# Substitutions in a nanobody against the RNA-binding protein KhpA

The target, bacterial KhpA: MRDLVAMMARGIVDRPDAVRVDIIEPGTDALLELSVDPDDLGHVIGRQGRTARALRQALGAAAAKQDRQAGLEIAD

The starting nanobody (VHH, 116 residues): QLQLVESGGGLVQAGGSLRLSCTASGSTGYMGWFRQGPGKEREFVAVIGIGDDFRYYVDSVKGRFTISRDNAKNTLYLQMNSLKSEDTAVYYCAAVEEDSHKKLYWGKGTRVTVSS

Predicted starting complex, target first:
Amino acid sequence: MRDLVAMMARGIVDRPDAVRVDIIEPGTDALLELSVDPDDLGHVIGRQGRTARALRQALGAAAAKQDRQAGLEIAD
Amino acid sequence: QLQLVESGGGLVQAGGSLRLSCTASGSTGYMGWFRQGPGKEREFVAVIGIGDDFRYYVDSVKGRFTISRDNAKNTLYLQMNSLKSEDTAVYYCAAVEEDSHKKLYWGKGTRVTVSS
């Protein structure tokens, strides 16, 4: 799950080396945090939040495959 | 160093189909497709996992595009059906190395043009 979010985020930002995905809360109801360069926040959120929604939906689909739930926080 | 080569782009009429291919020079982890339309930012299209059936698509292509891979040939595919003019873009293959998920490698892209 962490590597999926990192791959997707690195594909859309200008500074992929600054992308980090940390597990804030592990387990069956996991919480992950995505950090990017501040200048890339707009790329990760996208127009009307469309990109952030895609990231959350992709993470949710991956978690559901393993009978889990996972949330994503975008830092700052 | 992982190399990715896309092919299969071209000109197609709206409602038509194309199949894109991407051959990797070595073993890969997650693989995916991104695209960049004229005057637009790059956007995510689809992603596929290693050795499982995980596939995810952005909503705008769900039901029309199918991502798949052949690990014996190190090849990623994107079957694009019911193409629309808004699908016009340069399509990029992307992959991470199997043993290291920290660096994303890119192909040079293949152009898809959908005419109305």
């Amino acid at each position: 799950m962490r590597d999926l979010v990192a791959m997707m985020a690195r594909g859309i930002v200008d500074r992929p080396d600054a992308v980090r995905v940390d597990i804030i809360e592990p387990g069956t109801d996991a919480l992950l945090e995505l950090s990017v360069d501040p200048d890339d926040l707009g790329h990760v959120i996208g127009r009307q939040g469309r990109t952030a929604r895609a990231l959350r939906q992709a993470l949710g689909a991956a978690a559901a495959k393993q009978d889990r739930q996972a949330g994503l926080e975008i830092a700052d | 160093q992982l190399q990715l080569v896309e092919s299969g782009g071209g000109l197609v009429q709206a409602g038509g189909s194309l199949r894109l291919s991407c051959t990797a020079s070595g073993s890969t982890g997650y693989m995916g497709w991104f695209r960049q339309g004229p005057g637009k930012e790059r956007e995510f299209v689809a992603v596929i996992g290693i050795g499982d059936d995980f596939r995810y698509y952005v909503d705008s292509v769900k039901g029309r595009f199918t991502i798949s891979r052949d690990n014996a040939k190190n090849t990623l595919y994107l079957q694009m059906n019911s193409l629309k003019s808004e699908d016009t873009a340069v399509y990029y293959c992307a992959a991470v190395e199997e043993d290291s998920h920290k660096k994303l490698y890119w192909g040079k892209g293949t152009r898809v043009t959908v005419s109305s």

The site was mostly helical. Target Leu4, Met7, Met8, Gly11, Ile12, Ala58, Ala61 and Ala62 offered a nonpolar surface, accompanied by the polar Asp3, Arg10, His43, Gln57 and Lys65. Numbering runs sequentially along each chain and follows no antibody scheme.

All structures and changes in binding described here were predicted by computation, and none was measured. Each round was made from, and compared with, the best design so far, called the template.

## Round 1: I50V

I50V was predicted to be harmless, and the template stayed as it was. Neither isoleucine nor the smaller valine made steady contact with the target. Elsewhere, binder Glu41 lost its hydrogen bond to target His43 at no evident cost.

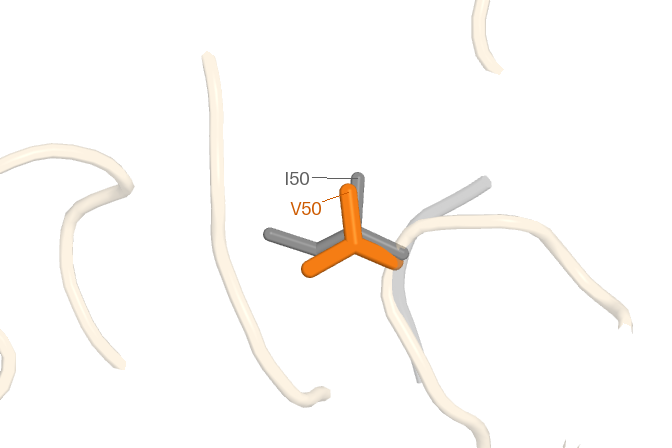
I50V, with the old side chain gray and the new one orange; target residues, otherwise blue, are too distant to appear. The close-ups each come from a single predicted structure, whose polar contacts are dashed; only those that persist from model to model count as bonds in the text.

## Round 2: Y30G

Y30G greatly reduced predicted binding and was dropped. Binder Tyr30 had rested against target Asp3 and Leu4, whereas the glycine could not be placed reliably. Removing the ring probably left that patch uncovered, and may also have loosened the binder's backbone.

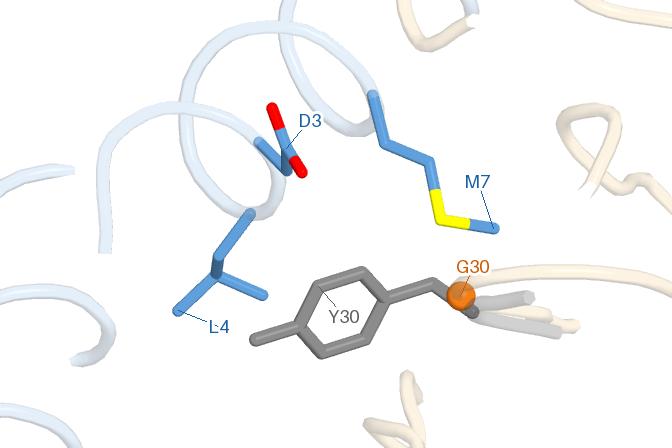
Y30G beside target Asp3, Leu4 and Met7.

## Round 3: D53G/F54Y

With D53G/F54Y, predicted binding was unchanged, and so was the template. Binder position 53 only grazed target Lys65 with either residue. Binder Tyr54 kept the phenylalanine's contacts with target Leu4, Ala61 and Ala62, reached Lys65, and hydrogen-bonded to the backbone of Ala58. A hydroxyl gives up water to make such a bond, which may explain the lack of gain.

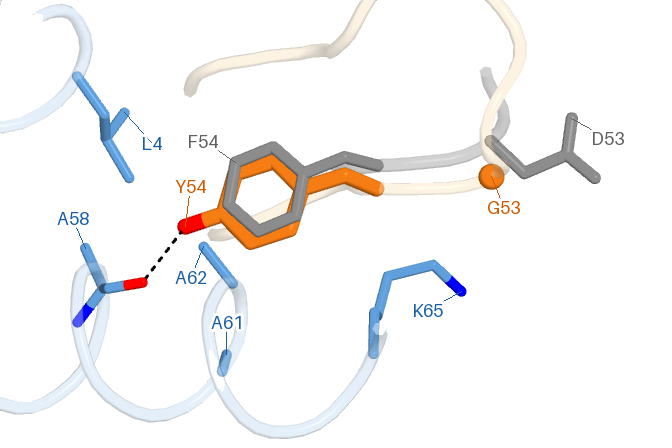
D53G/F54Y with target Leu4, Ala58, Ala61, Ala62 and Lys65.

## Round 4: H101N

H101N left predicted binding about the same and was not kept. Binder His101 had touched target Asp3 and made a backbone hydrogen bond to target Arg10. Asparagine stayed against Asp3 and hydrogen-bonded to it instead, apparently an even trade.

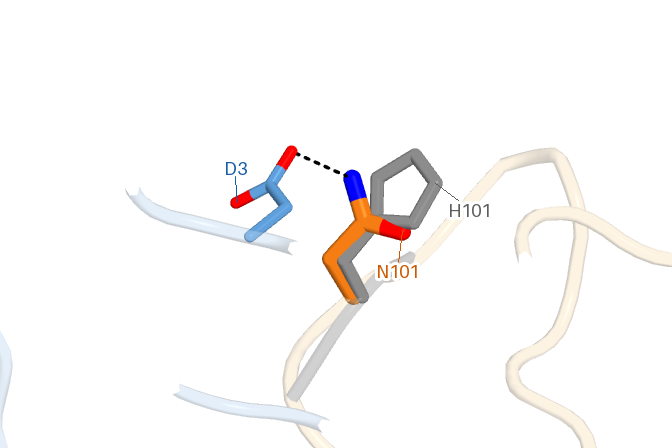
H101N next to target Asp3.

## Round 5: F54Y/H101R

The pair F54Y/H101R was predicted to be harmless but did not replace the template. Binder Tyr54 again bonded to the backbone of target Ala58. Binder Arg101 formed a salt bridge with target Asp3, while the bond to target Arg10 disappeared, so gains and losses may have cancelled.

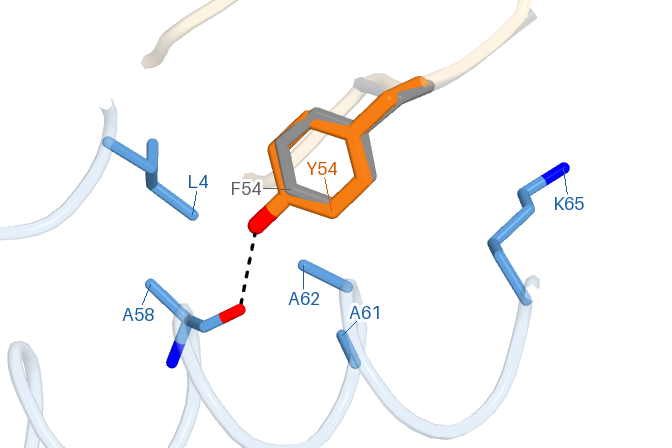
F54Y among target Leu4, Ala58, Ala61, Ala62 and Lys65.

## Round 6: H101R/K102D

H101R/K102D made no real difference to predicted binding and was set aside. This time binder Arg101 held no steady contact. Binder Asp102 formed a salt bridge with target Arg10, which the like-charged lysine had only brushed, perhaps making up for the lost histidine contacts.

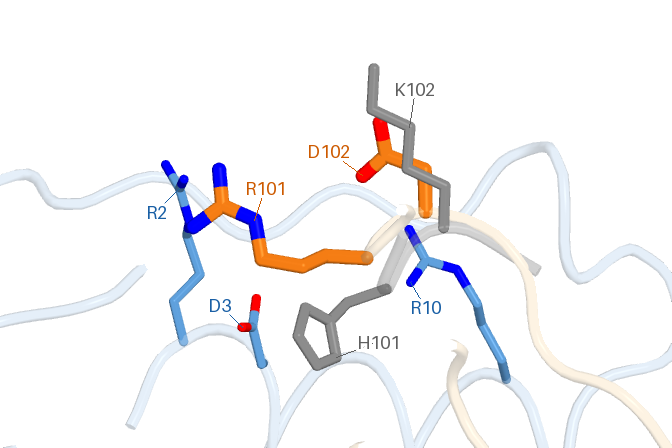
H101R/K102D with target Arg2, Asp3 and Arg10.

## Round 7: Y56M

Y56M was predicted to be harmful and was rejected. Methionine still lay against target Gln57 and Ala58, but lacked the hydrogen bond that binder Tyr56 had made to Gln57. That bond, the rigid ring, or both seemed to matter.

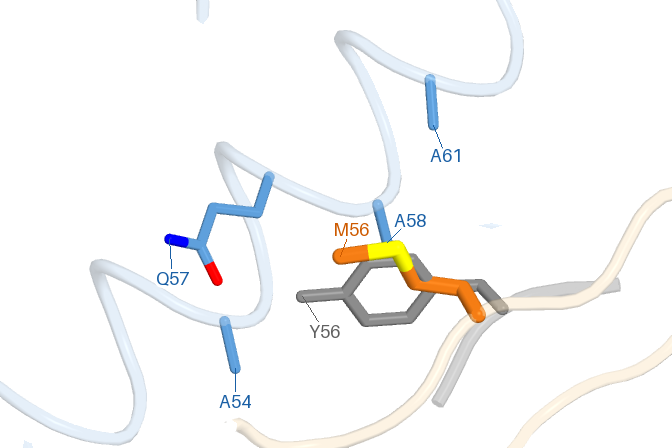
Y56M facing target Ala54, Gln57, Ala58 and Ala61.

## Round 8: S100D

S100D improved predicted binding and entered the template. Neither serine nor aspartate had a steady partner on the target, and binder Glu41 lost its hydrogen bond to target His43. The contacts did not explain the gain.

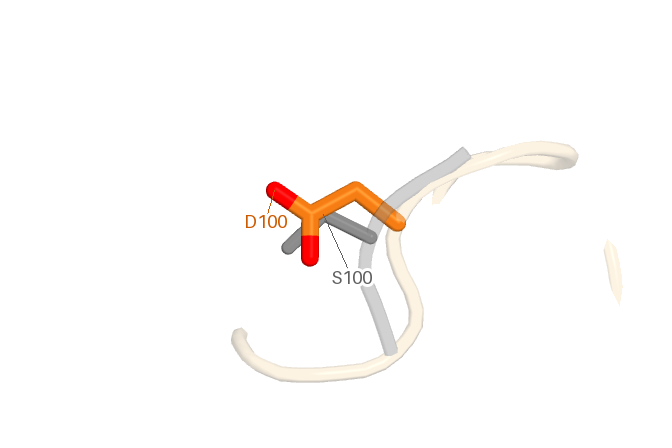
S100D, with no target residue near enough to draw.

## Round 9: G49E

G49E was predicted to be helpful and was carried forward with S100D. Binder position 49 had no lasting target contact before or after. However, binder Phe34 now reached target Met7, and binder Tyr56 reached target Ala61, so the effect may have come from a small change in how the nanobody sat.

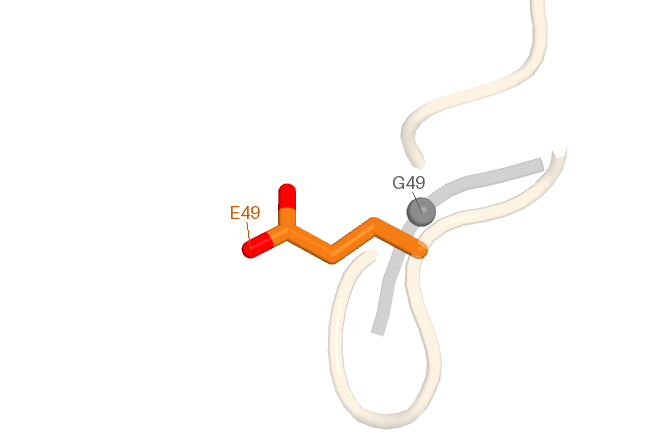
G49E, with no target residue within drawing distance.

## Round 10: K102D

On its own, K102D left predicted binding unchanged and was not adopted. Like the lysine, the aspartate only skimmed target Arg10. The salt bridge from round 6 did not return, suggesting that it depended on the surrounding sequence.

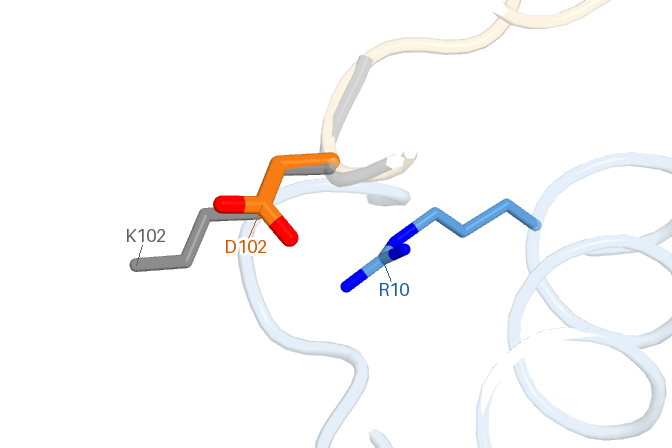
K102D near target Arg10.

## Round 11: H101R

H101R alone reduced predicted binding, so histidine stayed. In this template, binder His101 both touched and hydrogen-bonded to target Asp3, besides making its backbone bond to target Arg10. Arginine offered only a salt bridge to Asp3. The histidine may have had more to lose than in rounds 5 and 6, although companion substitutions could have masked a cost there.

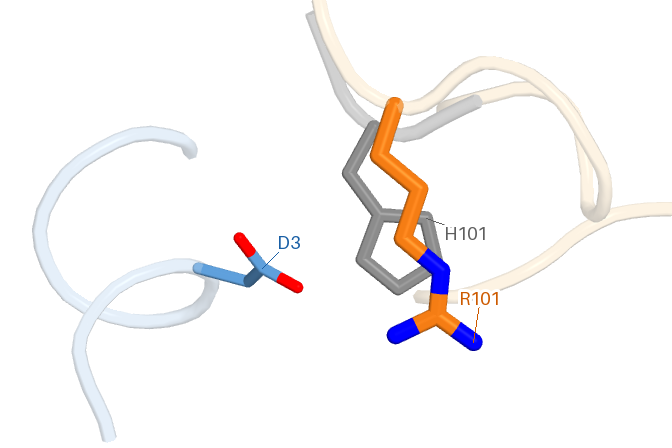
H101R beside target Asp3.

## Round 12: K103R

K103R was predicted to be harmless, and the template was retained. The swap preserved the positive charge at a position where neither side chain steadily engaged the target.

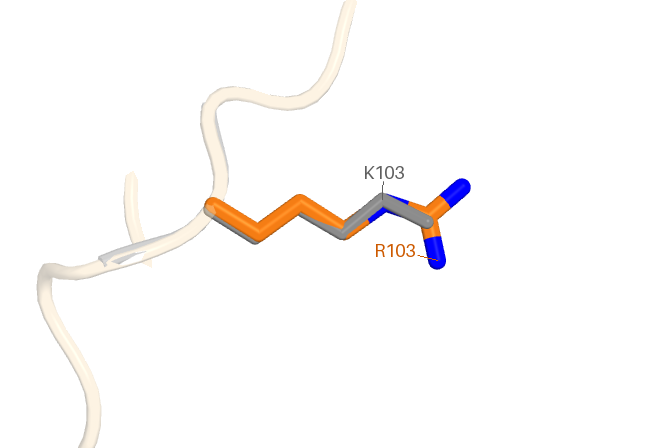
K103R, with no target residue close enough to show.

## Round 13: G29A/Y30L

After G29A/Y30L, predicted binding was much the same, and neither substitution was kept. Binder position 29 remained without a steady contact. Binder Leu30 lay against target Asp3 and Met7, where tyrosine had covered Asp3 and Leu4. Together with round 2, this suggested that the position needed nonpolar bulk more than an aromatic ring.

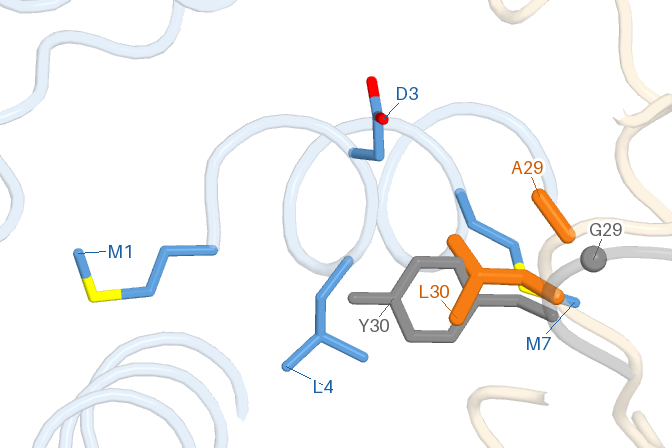
G29A/Y30L with target Met1, Asp3, Leu4 and Met7.

## Round 14: F54Y/K102G

F54Y/K102G was predicted to be very harmful and was discarded. Binder Tyr54 gained the backbone bond to target Ala58 but lost contact with target Ala61 and Lys65, and binder Phe34 left target Met7. Binder position 102 still only grazed target Arg10. Glycine may have made its loop too flexible, but neither substitution was tried alone, so the blame could not be assigned.

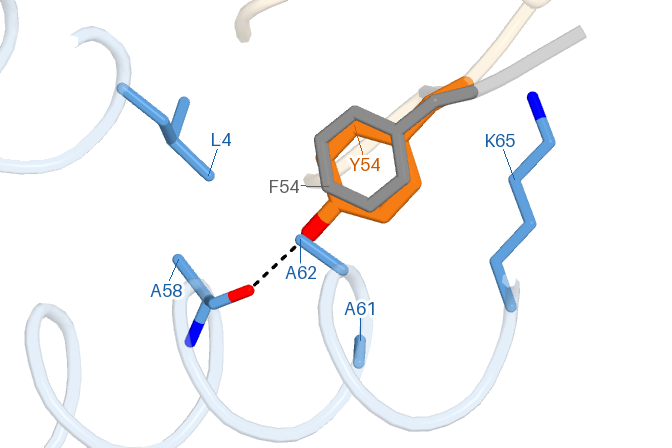
F54Y against target Leu4, Ala58, Ala61, Ala62 and Lys65.

## Round 15: F54I/Y56W

F54I/Y56W reduced predicted binding, and the template stood. Binder Phe54 had spanned target Leu4, Ala61, Ala62 and Lys65, while isoleucine reached only Ala62. Binder Trp56 touched target Met8, Ala54 and Ala58, giving up Ala61 and the hydrogen bond to Gln57. Either the shorter reach at 54 or the shifted ring at 56 could have been responsible.

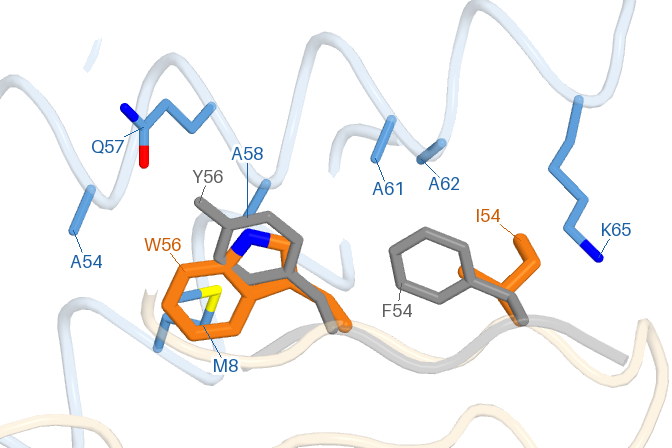
F54I/Y56W with target Met8, Ala54, Gln57, Ala58, Ala61, Ala62 and Lys65.

## Round 16: I50V/D52S

With I50V/D52S, predicted binding improved, and both joined the template. Neither new residue held a steady contact, though binder Asp52 had brushed target Lys65. The neighbouring binder Asp53 now formed a salt bridge with that lysine, and binder Tyr30 reached target Met7. Removing one of two adjacent carboxylates may have let the other settle on the lysine. I50V had been neutral alone, but on an earlier template, so a contribution from it remained possible.

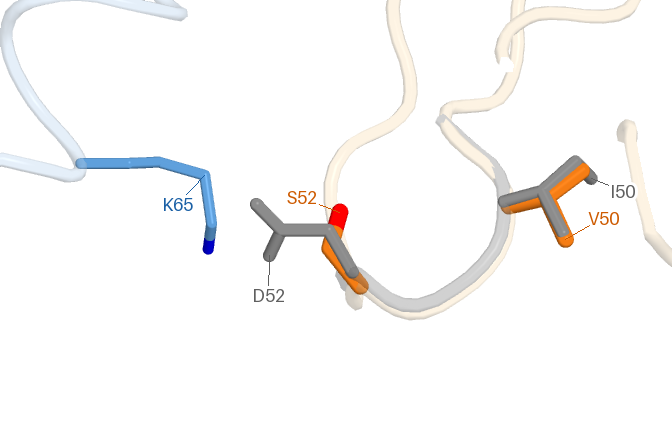
I50V/D52S with target Lys65.

## Round 17: Y30G/H101R

Y30G/H101R sharply reduced predicted binding and was rejected. Binder Tyr30 had covered target Asp3, Leu4 and Met7, while glycine scarcely reached Met7. Binder Arg101 exchanged the hydrogen bonds to target Asp3 and Arg10 for a salt bridge to Asp3. Each substitution had been predicted to be harmful alone, so both probably contributed.

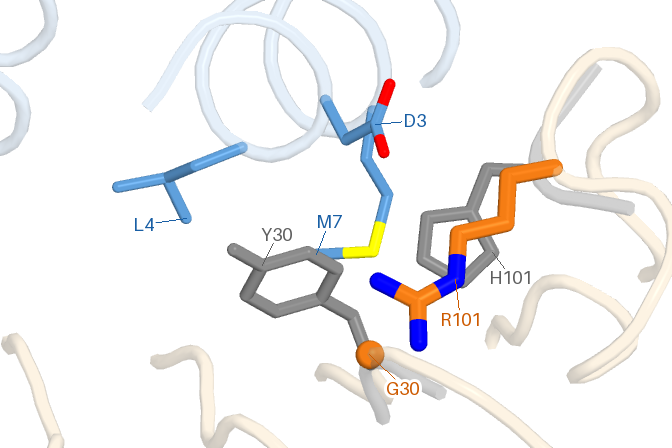
Y30G/H101R beside target Asp3, Leu4 and Met7.

## Round 18: F54Y/D100S

F54Y/D100S was predicted to be strongly harmful and was not kept. Binder Tyr54 retained the phenylalanine's contacts and added the backbone bond to target Ala58, while binder position 100 still had no steady partner. Elsewhere, binder His101 lost its hold on target Asp3, and binder Tyr56 left target Ala61. Binder Asp100 may have helped to position the adjacent histidine, although a cost from F54Y could not be excluded.

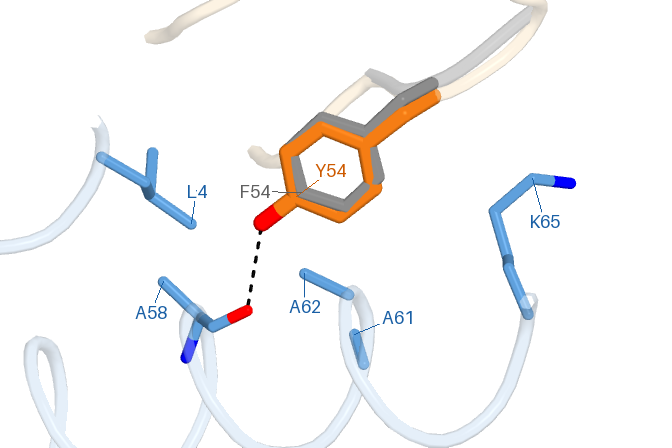
F54Y alongside target Leu4, Ala58, Ala61, Ala62 and Lys65.

## The final design: G49E/I50V/D52S/S100D

The best design was the template from round 16. Its predicted binding was greatly improved over the start, and its interface was modelled with confidence.

Its sequence: QLQLVESGGGLVQAGGSLRLSCTASGSTGYMGWFRQGPGKEREFVAVIEVGSDFRYYVDSVKGRFTISRDNAKNTLYLQMNSLKSEDTAVYYCAAVEEDDHKKLYWGKGTRVTVSS

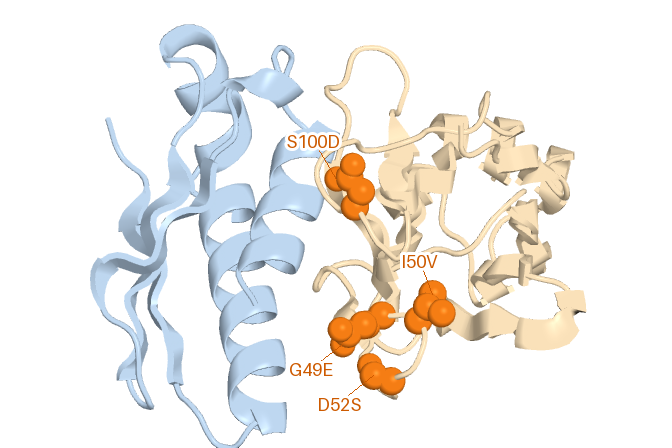
The whole final complex, with the target pale blue, the binder pale orange and the side chains of G49E/I50V/D52S/S100D as orange spheres.

## What KhpA wanted from a binder

The predictions favored bulky, largely nonpolar side chains over the target's helices. Binder position 30 suited tyrosine over target Asp3, Leu4 and Met7, with leucine tolerated alongside G29A. Binder Phe54 covered target Leu4, Ala61, Ala62 and Lys65, and binder Tyr56 combined packing with a hydrogen bond to target Gln57. Binder Phe34, Phe44, Val47, Leu104 and Trp106 completed the nonpolar face but were never varied.

Among polar contacts, the predictions favored binder His101 linking target Asp3 and Arg10, with asparagine tolerated in the starting design, and binder Asp53 pairing with target Lys65. All the retained substitutions lacked steady target contacts of their own, so positions beside the interface were worth exploring.

The predictions argued against glycine at binder position 30, methionine at 56, arginine alone at 101, and the F54I/Y56W pair. Tyrosine at 54 added a hydrogen bond every time yet never appeared in an improved design, so an extra polar contact was not enough to expect tighter binding.